# Design review: a nanobody against ribosomal protein bS6

## The starting design and its site

The starting design was a nanobody (VHH) modelled against the edge of a β-sheet in bS6, a protein of the bacterial small ribosomal subunit.

Target sequence: MRHYEVVFIVHPDQSEQVPAMVERYQTLVTGQGGAVHRLEDWGRRQLAYPIQKLVKAHYVCMNIECGQATLDELEHSFRYNDAVLRHLVIKTKKAQTSPSIMMKSVEREEARKASTEASAPAQAQ

Starting binder sequence: EVQLVESGGGVVQPGGSLRLSCAASGFTFSKNVMYWYRQAAGIERELIASIDTSGKTNYVDSVKGRFTISRDNSENTMYLQMNSLRAEDTGLYYCAAQVPPGGSRLSFSYETYWGQGTLVTVSS

Backbone model:
């Protein structure tokens, strides 16, 4: 068993399917004797580069503990799911047990964006 | 505050049995996957069993058929029944839980929290 951080990004039009995808991927991992130690919904975020003319995608981060066969099956599932645009797997040394710096950053940016949009003046009244 | 407290460890002879308990508080126990881990001296923690929210269980091969994980959602407690204990089962046993991060509004985010462990010694 090894620890991995898996980030996958989902077409923004498919955001409502993400909870079901996550449940399926979690069941794949735990059903083969692994664990999902941290699961973070980073929501729709701006991409650093456009993908298929998209400028946003729905990001999910899974920190898992599993064997190589489970990881291979998970990556296979990503490749054959048309809604998953990209994925990244990084081997880690230990289980992650606290919110990521990215999760905290995502929450701050969403709060700042909402505040900025709320403060924008209405056109001519 | 999330708390996980293991109990029931002790000294037992080979072939004996023990029942471990993990009392949980500070989160909605019934909505979270629970795990048992063990750690022998000089070895990294090993996942040995899991139980999901529907009661579906999974085990590593080294304990399958000898250990039974269960949960009682009304008591916020997870159990590990250990039978046919062997010397190699000696170690510190931890429970672990999926817990939603504090302050998050996101519907499916969670992290793993750990207990302090309970010691099991199998010796003749």
């Amino acid at each position: 068993m090894r620890h991995y951080e898996v980030v996958f990004i989902v077409h923004p039009d498919q955001s409502e399917q993400v909870p079901a995808m996550v449940e399926r991927y979690q069941t794949l991992v735990t059903g083969q004797g692994g664990a999902v130690h941290r699961l973070e919904d980073w929501g729709r975020r701006q991409l650093a580069y456009p993908i298929q003319k998209l400028v946003k995608a729905h990001y999910v981060c899974m920190n898992i503990e599993c064997g190589q066969a489970t990881l291979d099956e998970l990556e296979h599932s990503f490749r054959y799911n048309d809604a998953v645009l990209r994925h990244l797997v990084i081997k880690t040394k230990k289980a992650q047990t606290s919110p990521s710096i990215m999760m905290k950053s995502v929450e701050r940016e969403e709060a700042r964006k909402a505040s900025t949009e709320a403060s924008a003046p209405a056109q001519a009244q | 505050e999330v708390q996980l407290v293991e109990s029931g460890g002790g000294v037992v002879q080979p072939g004996g049995s023990l029942r471990l308990s993990c009392a949980a508080s500070g989160f909605t126990f019934s909505k979270n996957v629970m795990y048992w881990y063990r750690q022998a001296a000089g070895i990294e923690r090993e996942l040995i069993a899991s139980i999901d929210t529907s009661g579906k269980t999974n085990y590593v091969d080294s304990v399958k058929g000898r250990f039974t994980i269960s949960r009682d959602n009304s008591e916020n407690t997870m159990y590990l029944q250990m039978n046919s204990l062997r010397a190699e089962d000696t170690g510190l046993y931890y429970c672990a839980a999926q817990v939603p991060p504090g302050g998050s509004r996101l519907s499916f985010s969670y992290e793993t929290y750990w207990g302090q462990g309970t010691l099991v010694t199998v010796s003749s």

All structures were computed, and every verdict on binding is a prediction drawn from a modelled interface, not a measurement. Numbering is sequential along each chain and follows no antibody scheme.

The binder's CDR3 ran alongside a target strand, with Y110 pairing backbone to backbone with target L39, and T112 with target H37. Binder F108 rested between that strand and the helix carrying target V18, P19 and V22, while binder Q98 hydrogen-bonded to target Q26 and the V36 backbone. Nearby, binder Y35 lay against target A35, and framework Y37 and W114 touched target H37.

## CDR3 along the target strand

Step 1, V33Y/L106H/Y110L/T112H, ranked far worse than the start. Binder Y110 had hydrogen-bonded to target Q26, T112 had fitted against target H37, and L106 had touched target D41 and M103; V33 made little contact. The variant could not be placed reliably. A bulky histidine at 112 may have disturbed the strand pairing, but no swap was isolated.

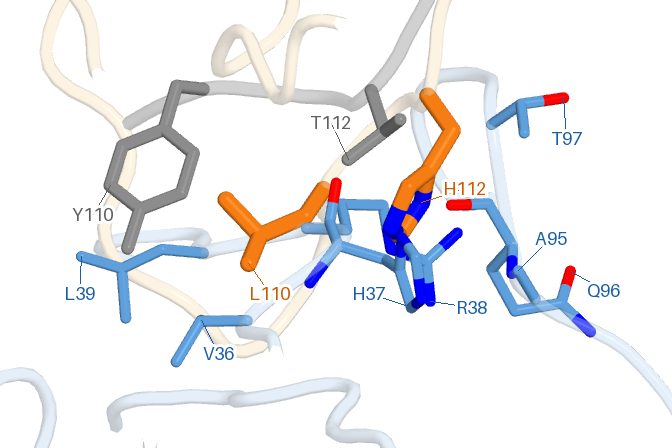
Y110L and T112H laid onto the earlier pose near target V36, H37, R38 and L39, with old side chains gray, new ones orange and target residues blue. The close-ups each come from a single predicted structure, whose polar contacts are dashed; the description keeps to bonds found in a majority of the models.

In step 2, Y35S/S50R/Q98F/T112K, predicted affinity fell steeply. The swaps replaced binder Y35 and Q98, both bonded to the target V36 backbone, and put long, positive side chains near target T30 and H37. With no dependable pose, lost bonds and crowding were both plausible causes.

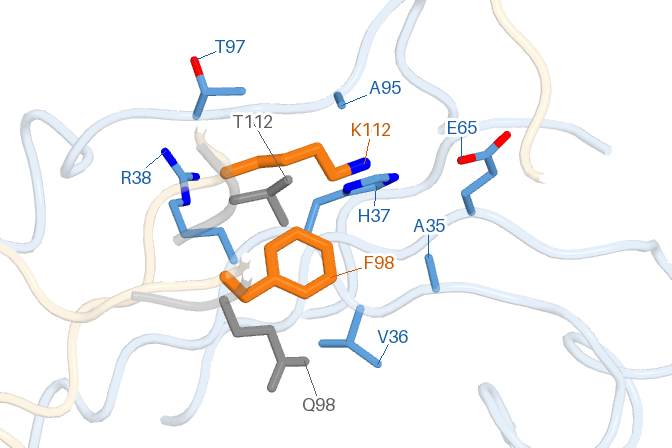
T112K and Q98F laid onto the earlier pose near target V36, H37, R38 and E65.

Step 3 made Q98F alone and also ranked far worse than the start. Phenylalanine's side chain cannot reproduce glutamine's hydrogen bonds to target Q26 and V36. That may have mattered in this background, although the model gave no clear placement to confirm it.

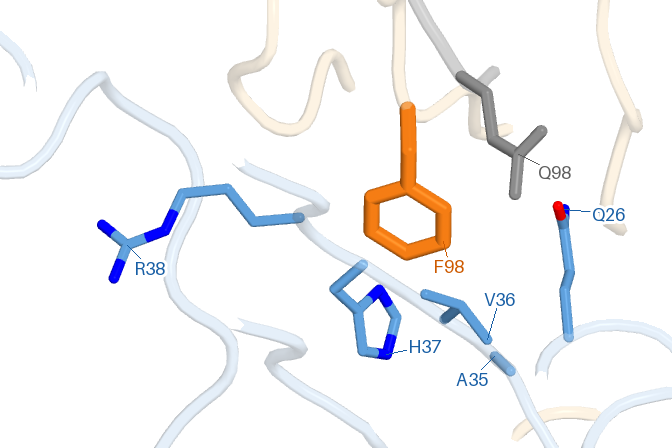
Q98F laid onto the earlier pose near target Q26, V36 and H37.

With T112S in step 4, predicted affinity rose, and the swap was carried forward. Serine kept the bonds to the target H37 backbone but lost the one to its side chain. Elsewhere, binder F108 gained contact with target V60, and Q98 lost its bond to target Q26. Removing threonine's methyl group may have let the loop settle differently.

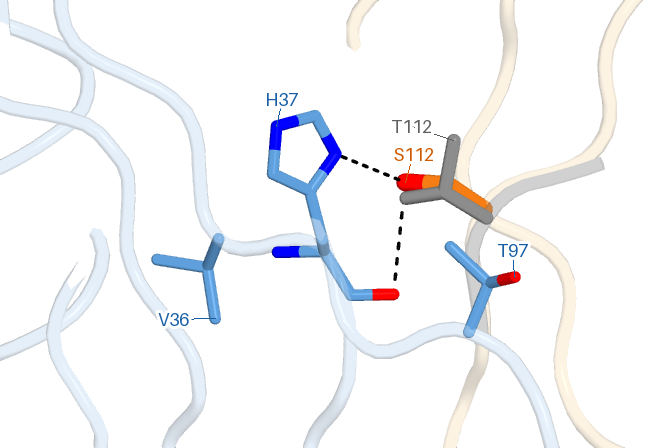
T112S beside target V36, H37 and T97.

Step 5, Y35V/S50T/L106R/F108E, ranked far worse than the best design so far and yielded no trustworthy pose. Binder F108 had occupied a largely hydrophobic patch including target V18, P19, V22, L39 and V60, where a glutamate would be costly to bury. That is only one candidate cause, since binder Y35 had touched target A35, and L106 target M103.

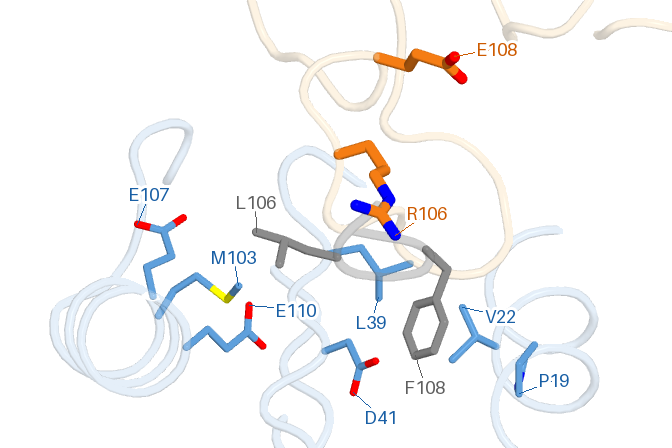
F108E and L106R laid onto the earlier pose near target P19, V22, L39 and M103.

Step 6 applied Q98F with S112 now in place; it ranked better and was kept. Binder F98 traded the bond to the target V36 backbone for contact with A35 and H37. The binder shifted, bringing its Y35 onto target G34 and its L47 onto target E65. In this pose CDR3 lay in a different register from the start, with Y110 paired to target H37 and F108 to target L39.

Only position 112 distinguished this variant from that of step 3. Glutamine may have been cheaper to replace once its bond to target Q26 had gone, or serine may have eased the shift.

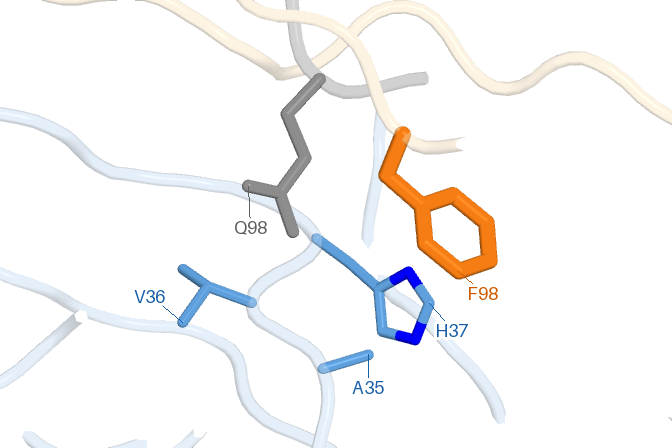
Q98F beside target A35, V36 and H37.

Predicted affinity fell sharply in step 7, D52N/F98L/S107H/F108P. The pose moved again: binder L98 lay against target V36, H37 and R38, H107 reached target V106 and E110, and N52 only grazed target T30. Binder P108 sat at target D41, whereas F108 had paired with L39. Proline lacks both an aromatic ring and a backbone NH, making it a plausible but unproven cause.

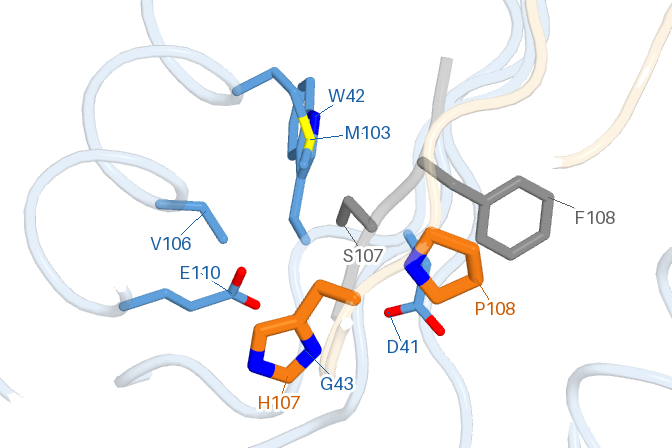
S107H and F108P near target D41, G43, V106 and E110, with the old binder laid onto the new pose.

## CDR1, CDR2 and the target's glycine-rich turn

N32S, in step 8, ranked far worse than the best design so far, still that of step 6. Neither asparagine nor serine held a lasting contact with the target, so the contacts did not explain the result.

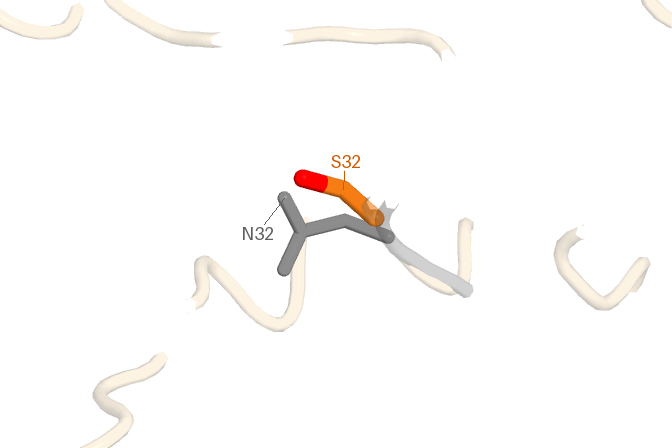
N32S, with the old binder laid onto the new pose and no target residue close enough to draw.

Step 9, K56D, brought a large fall in predicted affinity. Binder K56 had hydrogen-bonded to the backbone of target G31, near the end of a helix. The variant's placement was uncertain, but aspartate is shorter and cannot donate a bond to a backbone carbonyl, so it probably suited this spot poorly.

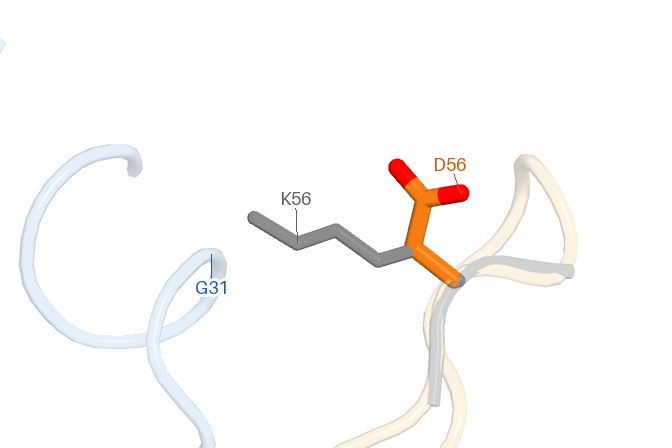
K56D laid onto the earlier pose near target G31.

In step 10, S50T ranked far worse. Binder S50 had only brushed target G33, and no convincing pose emerged for threonine. There may have been too little room for an extra methyl group, though such a light contact was weak evidence.

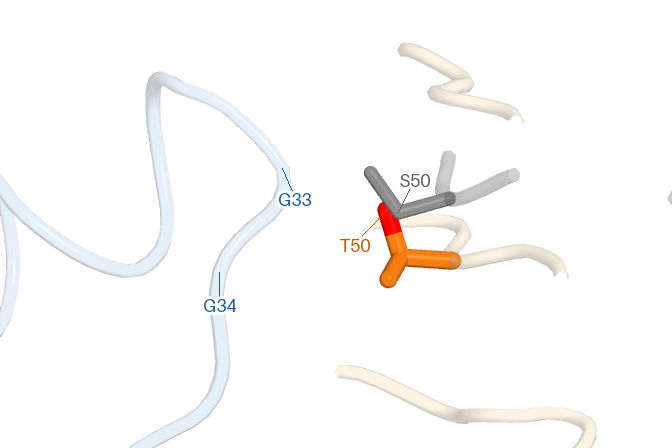
S50T near target G33 and G34.

Step 11 combined S50Y/K56S/N58T/Y110T, and predicted affinity fell a long way. Binder K56 and N58 had both bonded to the target G31 backbone, while Y110 had bonded to target Q26 and lain over V36 and H37. Shortening these side chains while enlarging residue 50 could have spoiled both patches, but there was no reliable pose to inspect.

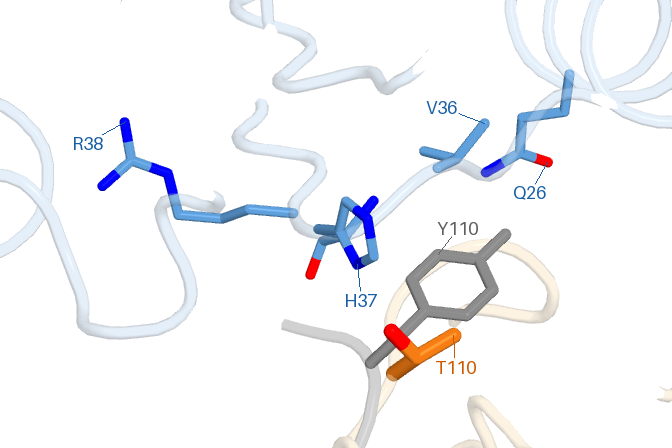
Y110T laid onto the earlier pose near target Q26, V36 and H37.

## Between the strand and the target's C-terminal segment

Step 12, S107D, ranked far worse. Binder S107 had bonded to the target D41 backbone and touched E40 and M103. The model could not position the variant with confidence, but repulsion between aspartate and the acidic target pair E40 and D41 is a reasonable inference.

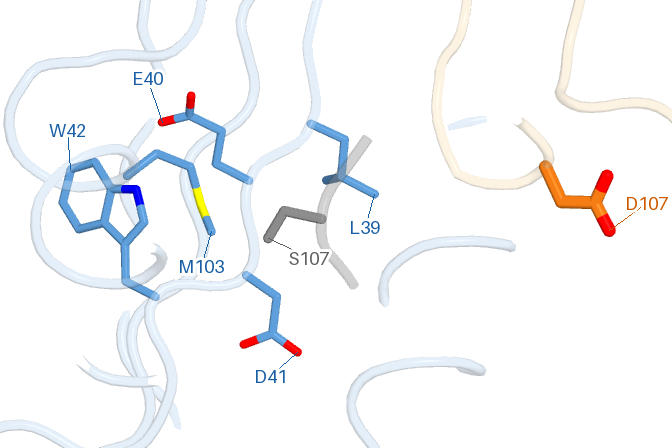
S107D laid onto the earlier pose near target E40, D41 and M103.

With S109L in step 13, predicted affinity again fell steeply. Binder S109 had hydrogen-bonded to the backbone of target T97. Leucine removes the hydroxyl and adds bulk, either of which might explain why the variant found no settled pose.

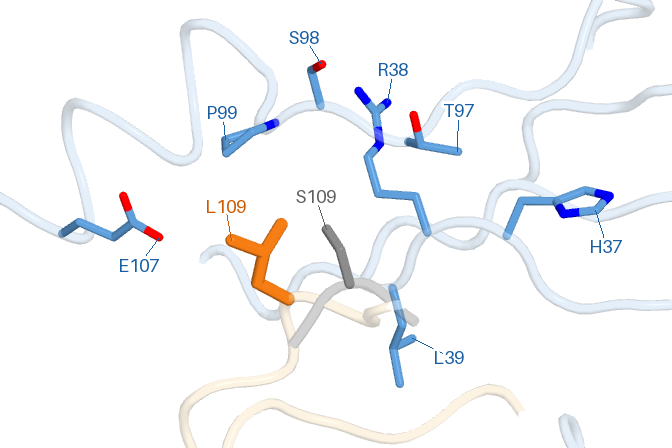
S109L near target R38, T97, S98 and P99.

F98A, in step 14, ranked far worse. Where the phenyl ring had pressed against target A35 and H37, alanine scarcely reached V36. The binder shifted, its Y37 gaining contact with target H37 while its Y35 left target G34. This suggests that the ring's bulk had helped support the pose.

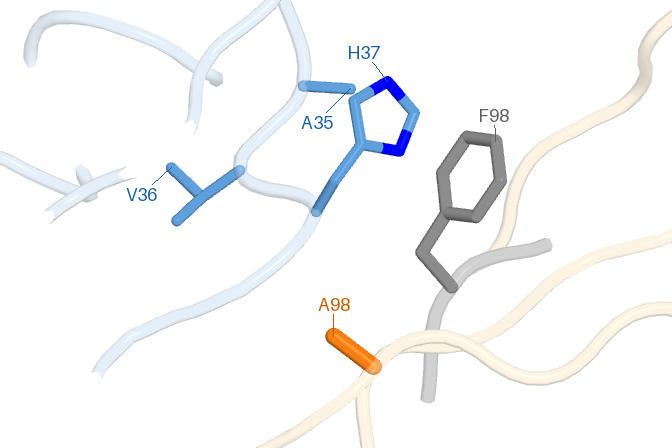
F98A beside target A35, V36 and H37.

Step 15, N32S/P101V/E111L/S112T, ranked far better, and all four swaps entered the best design so far. Binder E111 had lacked a steady contact in the preceding pose, whereas L111 lay against target R38, T97 and S98. The restored T112 paired with target H37 and bonded to its side chain, as at the start. Binder Y35 and Y37 also regained their bonds to target V36 and H37, respectively.

Leucine can lie along the aliphatic part of an arginine, and threonine favors strands, so together they may have secured the original register. No single swap could be credited, however, and S32 and V101 might have acted indirectly despite making no steady target contact. Both N32S and the combination of F98 with T112 had fared badly in other backgrounds.

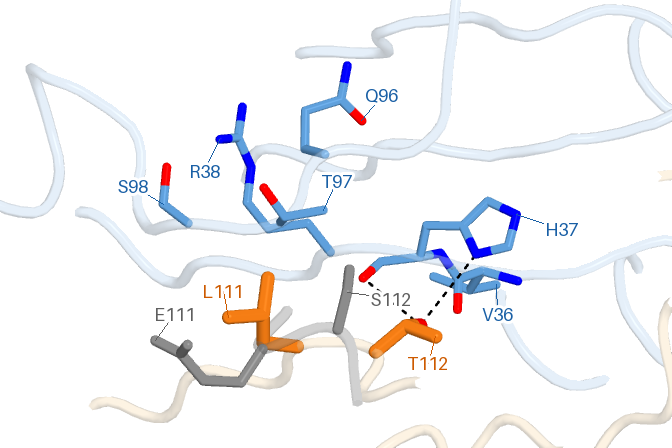
E111L and S112T near target H37, R38, T97 and S98, with the old binder laid onto the new pose.

## The two ends of the target strand

In step 16, Y35V made predicted affinity fall sharply. Binder Y35 had covered target A35 and bonded to the V36 backbone. Valine is much shorter and has no hydroxyl, so it probably could not span that gap, though its pose remained unresolved.

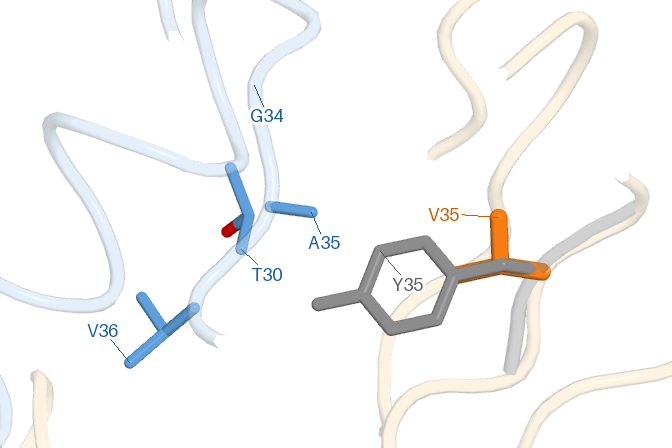
Y35V laid onto the earlier pose near target G34, A35 and V36.

Step 17, S107H, ranked better and was retained. Binder S107 had simply touched target D41; histidine bonded to that residue's backbone, contacted target V106 and hydrogen-bonded to target E110. Binder F108 also gained contact with target V18, and S109 with target M103. The larger, polar ring appeared to bridge the strand and the C-terminal helix. Its presence in step 7 suggests that the loss there came from the companion swaps or the different background.

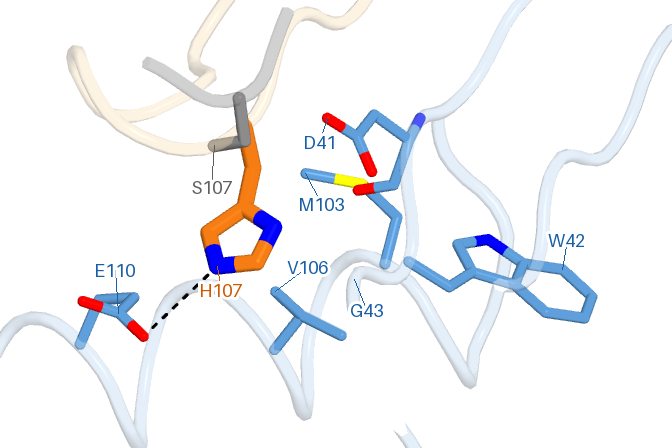
S107H beside target D41, M103, V106 and E110.

## The whole interface

The best design overall came from step 17 and ranked far better than the start, with a confidently predicted interface. It carried N32S/Q98F/P101V/S107H/E111L, position 112 having returned to threonine.

Final binder sequence: EVQLVESGGGVVQPGGSLRLSCAASGFTFSKSVMYWYRQAAGIERELIASIDTSGKTNYVDSVKGRFTISRDNSENTMYLQMNSLRAEDTGLYYCAAFVPVGGSRLHFSYLTYWGQGTLVTVSS

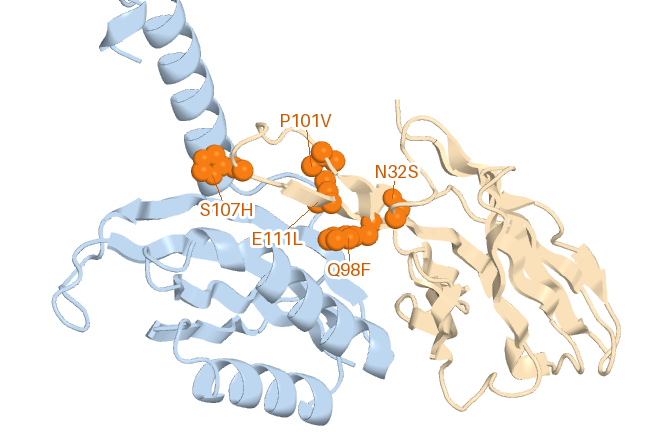
The whole final complex, with the target pale blue, the binder pale orange and side chains that differ from the start as orange spheres.

The predictions favored a CDR3 that paired its backbone with the target strand: binder F108 with target D41, Y110 with L39, and T112 with H37. They favored phenylalanine at 108 for the hydrophobic patch around target V22, and at 98, given suitable neighbors, to cover target Q26 and V36 through L39. Position 112 suited a small hydroxyl side chain, 107 a histidine able to reach target E110, and 111 probably a leucine. Binder Y35 supplied the reach to bond with target V36, while Y37, L47, N58 and W114 completed the contact surface without being tested singly.

The predictions disfavored aspartate at binder 56 or 107, enlarging the serines at 50 or 109, and cutting back the rings at 35 or 98. Bulky residues at 112 and replacements of F108 or Y110 also look best avoided, although they appeared only in combinations. Because CDR3 could change register, these preferences are safest in the background where they were seen, and a swap is worth reassessing whenever the modelled pose moves.